# Reading a minibinder interface on an Acinetobacter tail terminator

Target, an Acinetobacter tail terminator protein or one domain of it: MNNLEEDDLFAVLKEIEARLTPFMQEWGVLKIYTPMNVGATSELSQVTPNIQVNYRRMRKTDEKARGRTVALAPQWEVTVVVRHAASQLDATQAFLLGGVLIKKVIKKLIGWQPKSSNEPLSLLNIDHDISKMCLYVTGIFESKTNVTAD

Starting binder, 92 residues: SFTFLLASVLFRLGRRLDEEDADIAKKILRFLAELEAAASGNSTEANREAAREVAADPEKYVRFLRRLLRRTRDEDDREILERAIEEVERAS

This is the structural model for those sequences.
Amino acid sequence: MNNLEEDDLFAVLKEIEARLTPFMQEWGVLKIYTPMNVGATSELSQVTPNIQVNYRRMRKTDEKARGRTVALAPQWEVTVVVRHAASQLDATQAFLLGGVLIKKVIKKLIGWQPKSSNEPLSLLNIDHDISKMCLYVTGIFESKTNVTAD
Amino acid sequence: SFTFLLASVLFRLGRRLDEEDADIAKKILRFLAELEAAASGNSTEANREAAREVAADPEKYVRFLRRLLRRTRDEDDREILERAIEEVERAS
Repeated sequence: MNNLEEDDLFAVLKEIEARLTPFMQEWGVLKIYTPMNVGATSELSQVTPNIQVNYRRMRKTDEKARGRTVALAPQWEVTVVVRHAASQLDATQAFLLGGVLIKKVIKKLIGWQPKSSNEPLSLLNIDHDISKMCLYVTGIFESKTNVTAD
Repeated sequence: SFTFLLASVLFRLGRRLDEEDADIAKKILRFLAELEAAASGNSTEANREAAREVAADPEKYVRFLRRLLRRTRDEDDREILERAIEEVERAS
């Protein structure tokens, strides 16, 4: 009931989680983390392979009805996280698994229209980051929503 | 909410936090959640406890937020962290 989630503007985050959840077992993904699971993860304690779904920023794209309606494009980070092999010396294997998993995520999300979005999701960018323990491969997706004045 | 915006920033940055810093981050989020919930009557004991801990030693939590701010280049993330510092400073 009293969680950190905001109202309709962030509903797409939950829809992304729900979209990906049925495929976790097939993909070998052990967990999906969101900001609402605060306290679930430090890098040492996170369960991998996992998917993280996070909000990035809100982009204002347009005004309609003489300023009474604003078109917003929220951006969402969907990150696959794989631990380096036990040795932490074989980043090649982590990149291969990370690449496979992010491709699977992209295939499920591009062109799919969440109920809270006026348009299907689009992919804006793919980034990666590597720490001492994990590879993070992030797809940045964008949805569309309109907000109208009372 | 501001709490959610900070949660998203700390969630991204938390990938590289040790356990002690992750615990500090959680307490800041609970403190902010308490501020929001207390106005609407939705307070919890866990959040009230975190708020008391932040109020008892706000400089500990500000130092953490300033460490993150120094490592953060994204202007939107920096603005969120700066506002969080202001909220913690008001806790005393």

The target site consisted of strands carrying Tyr33, Gln52 to Arg57, Glu77, Thr79, Asp129 and Tyr136, flanked by Phe10, Leu13 and the stretch from Thr34 to Glu43. The binder laid helix 1 across this surface, while acidic residues around the start of helix 5 faced the target's Arg56 and Arg57.

All structures and effects below came from a model's predictions, and none was measured. Each mutant was made from the current lead, the best design up to that point, and compared with it.

## 1. S1V+A7V+K26S

S1V+A7V+K26S appeared to impair predicted binding severely, leaving no reliable complex. The binder's Ser1 had made no stable contact, while its Ala7 and Lys26 had only grazed the target's Pro35 and Val38, respectively. Valine may have crowded Pro35, but such light contacts did not explain the loss.

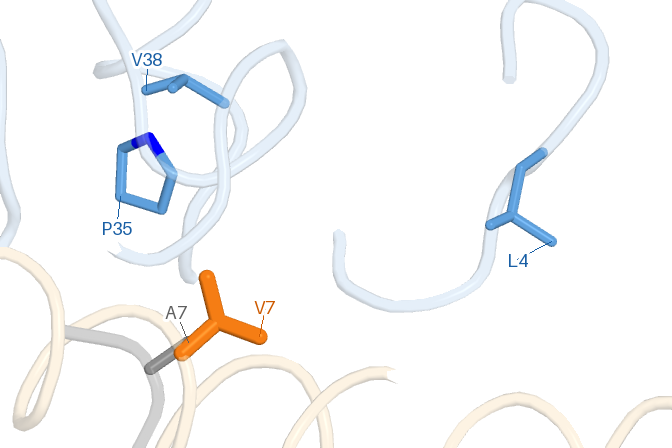
A7V near target Leu4, Pro35 and Val38, with the old side chain gray, the new one orange and target residues blue, as in the other close-ups. These views use one predicted model apiece and draw its polar contacts as dashes; the text goes by what most predictions agree on, which may be fewer bonds.

## 2. R15Q+D77E

Set against the current lead, R15Q+D77E was inferior in predicted binding. In helix 1, the binder's Arg15 had hydrogen-bonded to target Gln52 and Thr79 and rested against Tyr136. Glutamine kept Gln52 and Tyr136 but lost Thr79. In helix 5, the binder's Asp77 had formed a salt bridge with target Arg56, which the longer glutamate only brushed. Either loss could have mattered.

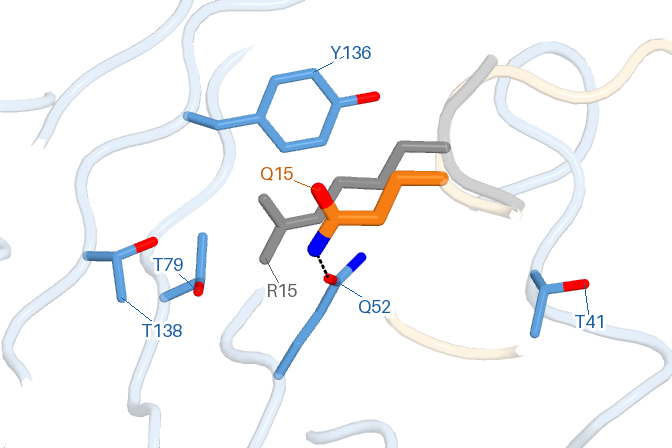
R15Q with target Thr41, Gln52, Thr79, Tyr136 and Thr138.

## 3. R12N+E19L

With R12N+E19L, predicted affinity decreased. The binder's Arg12 had paired with target Glu77, despite lying near the like-charged Arg56. Asparagine instead hydrogen-bonded to target Asn54, and the new Leu19 in helix 2 settled against target Leu44. Each of the binder's Asp74, Asp76 and Asp77 also lost a salt bridge, so the new contacts probably could not repay the lost charge pairing.

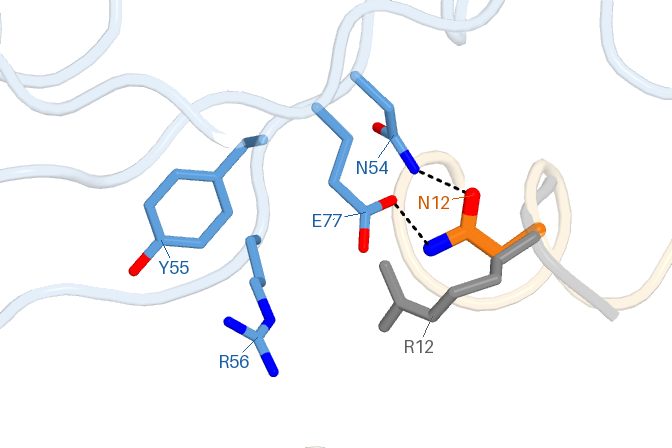
R12N with target Asn54, Tyr55, Arg56 and Glu77.

## 4. F4Y+E19L+L29M

The F4Y+E19L+L29M mutant was predicted to bind less strongly than the current lead. The binder's Phe4 had nestled among target Phe10, Leu13, Met36 and Tyr55, whereas tyrosine retained only Met36. Its hydroxyl may have suited that greasy patch poorly. The binder's Leu19 again met target Leu44, and its Met29 made no lasting contact.

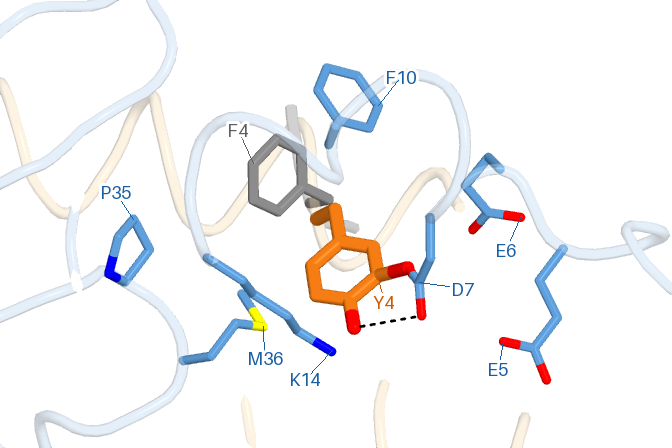
F4Y with target Glu5, Glu6, Asp7, Phe10, Lys14, Pro35 and Met36.

## 5. S8N+N42H

The modelled interaction suffered badly with S8N+N42H, and no dependable pose emerged. The binder's Ser8 had sat against target Tyr55, with a backbone hydrogen bond linking it to Asn54. So close an approach may leave little room for asparagine. The binder's loop residue Asn42 had merely skimmed the target's N-terminus, although its edit could not be ruled out.

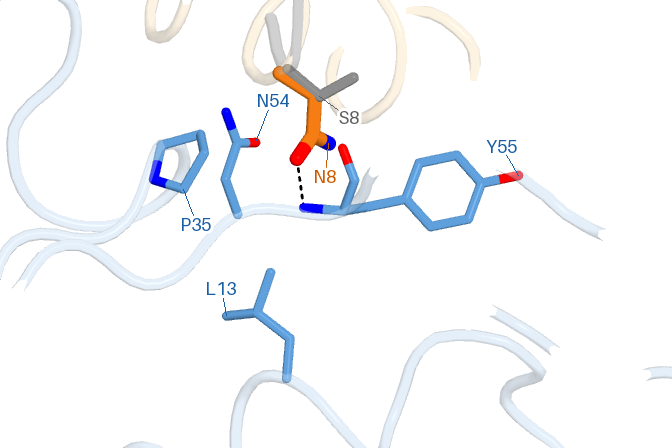
S8N with target Leu13, Pro35, Asn54 and Tyr55.

## 6. F11R+N42S

F11R+N42S appeared to weaken binding in the model. The binder's Phe11 had lain against target Tyr33, Thr34, Pro35, Gln52 and Asn54. Arginine still touched Asn54 and hydrogen-bonded to Thr41 and the backbone of Thr34 and Asn37, but these bonds seemingly did not replace the ring's broad packing. The binder's Ser42 stayed clear of the target.

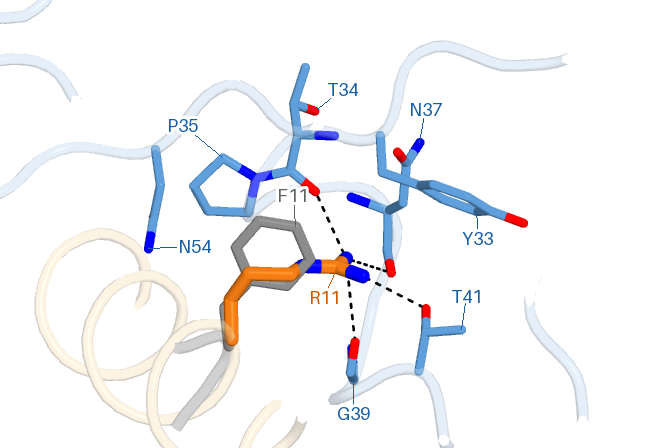
F11R with target Tyr33, Thr34, Pro35, Asn37, Gly39, Thr41 and Asn54.

## 7. S8D+R15K

Beside the current lead, S8D+R15K was far inferior in predicted binding and could not be placed with confidence. Aspartate introduced bulk and charge where the binder's Ser8 had approached target Asn54 and Tyr55. Lysine preserved the charge of the binder's Arg15 but lacked its branched hydrogen-bonding group. Either change could have disturbed helix 1.

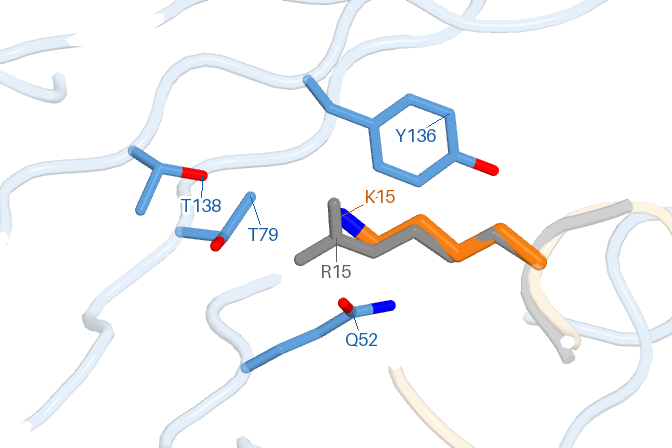
R15K, laid onto the earlier design's pose, with target Gln52, Thr79, Tyr136 and Thr138.

## 8. F4Y+R12W+R15P

As a result of F4Y+R12W+R15P, predicted affinity fell sharply, with no trustworthy pose. Tyrosine brought a hydroxyl to the target's hydrophobic patch, and tryptophan removed the charge that had paired with target Glu77. Proline removed the binder's Arg15 and may also have distorted helix 1, since it cannot donate a backbone hydrogen bond.

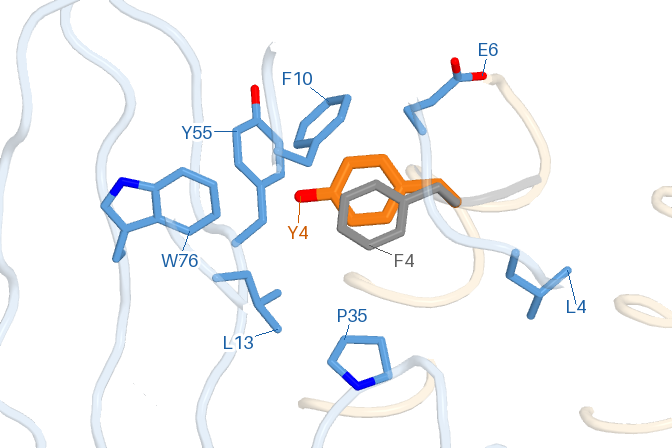
F4Y, laid onto the earlier design's pose, with target Leu4, Glu6, Phe10, Leu13, Pro35, Tyr55 and Trp76.

## 9. F4E+L5A+F11D

The F4E+L5A+F11D mutant was expected to bind far less strongly than the current lead, and its placement was uncertain. Both of the binder's interface phenylalanines became acids, and its Leu5, which had leaned on target Tyr55, was shortened. Carboxylates are costly to bury, so this probably dismantled the hydrophobic center of the interface.

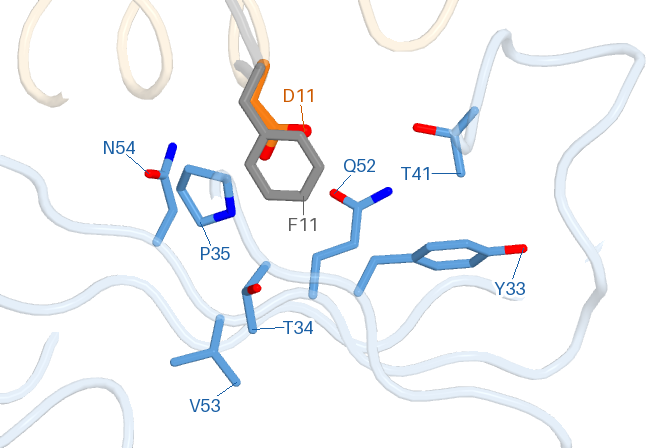
F11D, laid onto the earlier design's pose, with target Tyr33, Thr34, Pro35, Thr41, Gln52, Val53 and Asn54.

## 10. S1V+T3M+R15H

The predicted interaction suffered with S1V+T3M+R15H. Binder positions 1 and 3 had no stable contacts before or after. Histidine at 15 still met target Tyr136 but lost the hydrogen bonds to Gln52 and Thr79, perhaps for lack of reach. The salt bridge from binder Asp76 to target Arg57 also disappeared.

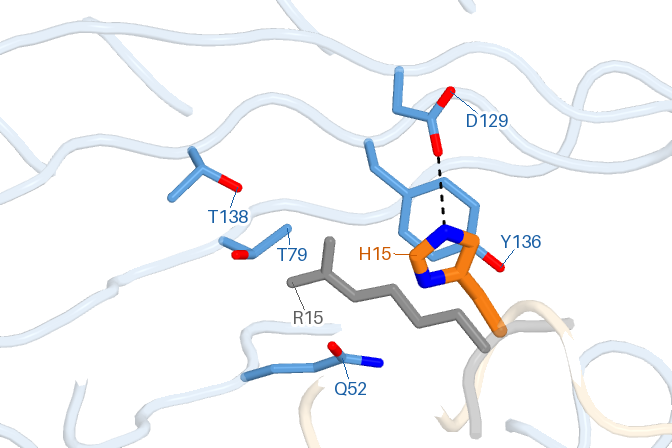
R15H with target Gln52, Thr79, Asp129, Tyr136 and Thr138.

## 11. L17Y+L32Q+A37G

L17Y+L32Q+A37G appeared to improve predicted binding, and this mutant became the current lead. In the loop after helix 1, the binder's Leu17 had grazed target Ser42 and Glu43, and tyrosine extended that light touch to Ala40 and Thr41. Binder positions 32 and 37, in helix 2, remained out of contact, while Arg15 lost its bond to target Gln52. The contacts did not clearly explain the gain, and no single edit could claim it.

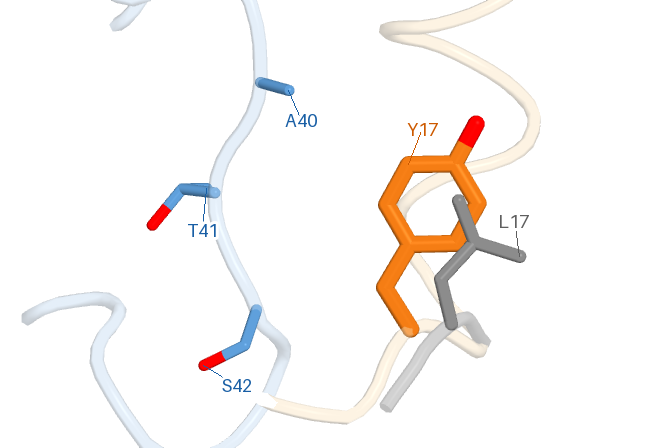
L17Y with target Ala40, Thr41 and Ser42.

## 12. F4L+R15L+E19S

Against the new lead, F4L+R15L+E19S was far inferior in modelled binding. Leucine at binder position 4 kept target Phe10 but lost Leu13 and Tyr55, suggesting that hydrophobicity alone was insufficient there. Leucine at 15 kept target Tyr136 but could not make arginine's hydrogen bonds, by then to Thr79 and Thr138. Serine at 19 lost glutamate's bond to target Ser42.

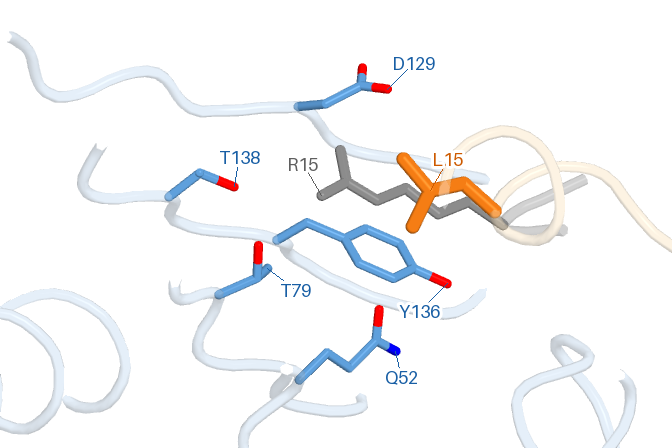
R15L with target Gln52, Thr79, Asp129, Tyr136 and Thr138.

## 13. L13N+E89R

With L13N+E89R, predicted affinity increased, and both edits were carried into the current lead. Neither binder position, in helices 1 and 5 respectively, held a stable target contact before or after. However, the binder's Arg15 exchanged its hydrogen bond to target Thr79 for a salt bridge with Asp129. The benefit may have been indirect, through a small shift in how helix 1 sat.

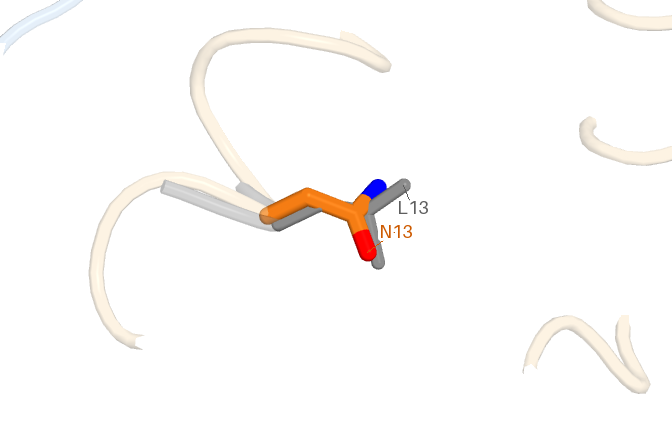
L13N, with no target residue close enough to be drawn.

## 14. F11Y+G14S+R15E

The F11Y+G14S+R15E mutant was predicted to bind much more weakly than the current lead, with no credible pose. Glutamate reversed the charge facing target Asp129, probably turning attraction into repulsion. Tyrosine added a hydroxyl to the binder's well-packed ring at 11, and serine added bulk where its Gly14 had skirted target Thr41 to Glu43.

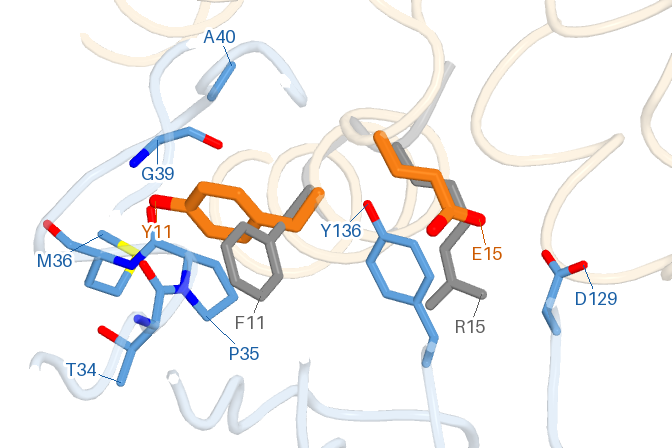
F11Y and R15E, laid onto the earlier design's pose, with target Thr34, Pro35, Met36, Gly39, Ala40, Asp129 and Tyr136.

## 15. S1T+F11W

The computed interaction suffered greatly with S1T+F11W. Threonine lost the faint touch of the binder's Ser1 on target Phe10. Tryptophan at 11 reached target Asn37 and Ala40 and hydrogen-bonded to the backbone of Thr34 and Pro35, but gave up Val38 and Asn54. Despite its new contacts, the larger ring may have fitted less well.

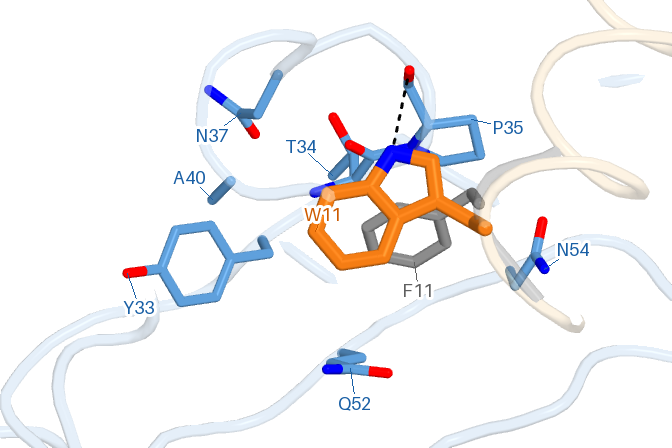
F11W with target Tyr33, Thr34, Pro35, Asn37, Ala40, Gln52 and Asn54.

## The best design and what the target wants

The best design was mutant 13, which carried L13N+L17Y+L32Q+A37G+E89R and had a confidently modelled interface with far better predicted binding than the start.

Final sequence: SFTFLLASVLFRNGRRYDEEDADIAKKILRFQAELEGAASGNSTEANREAAREVAADPEKYVRFLRRLLRRTRDEDDREILERAIEEVRRAS

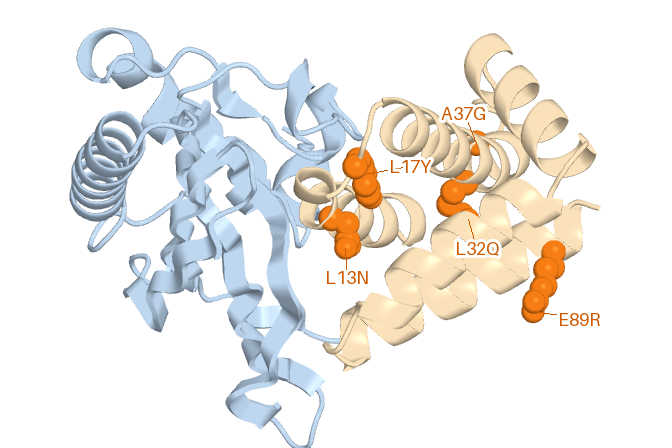
The final complex, with the target pale blue, the binder pale orange and side chains that differ from the start as orange spheres.

Because edits always came in groups, preferences at single positions remained inferences. The predictions favored keeping the contact face of binder helix 1: Phe4 and Leu5 on the hydrophobic patch around target Tyr55, a small Ser8 beside target Asn54, and Phe11 against target Tyr33 to Pro35. They also favored the long, positive side chains of binder Arg12 and Arg15, paired with target Glu77 and Asp129, and binder aspartates at 74, 76 and 77 opposite target Arg56 and Arg57. In the best design, binder Ala22, Lys26 and Leu29 added packing along target Gly39 to Thr41.

The predictions argued against replacing either phenylalanine, even with another aromatic residue, and against enlarging Ser8, substituting either arginine or disrupting the aspartates' salt bridges. The gains came from edits at the rim or away from the interface, with those central side chains left in place.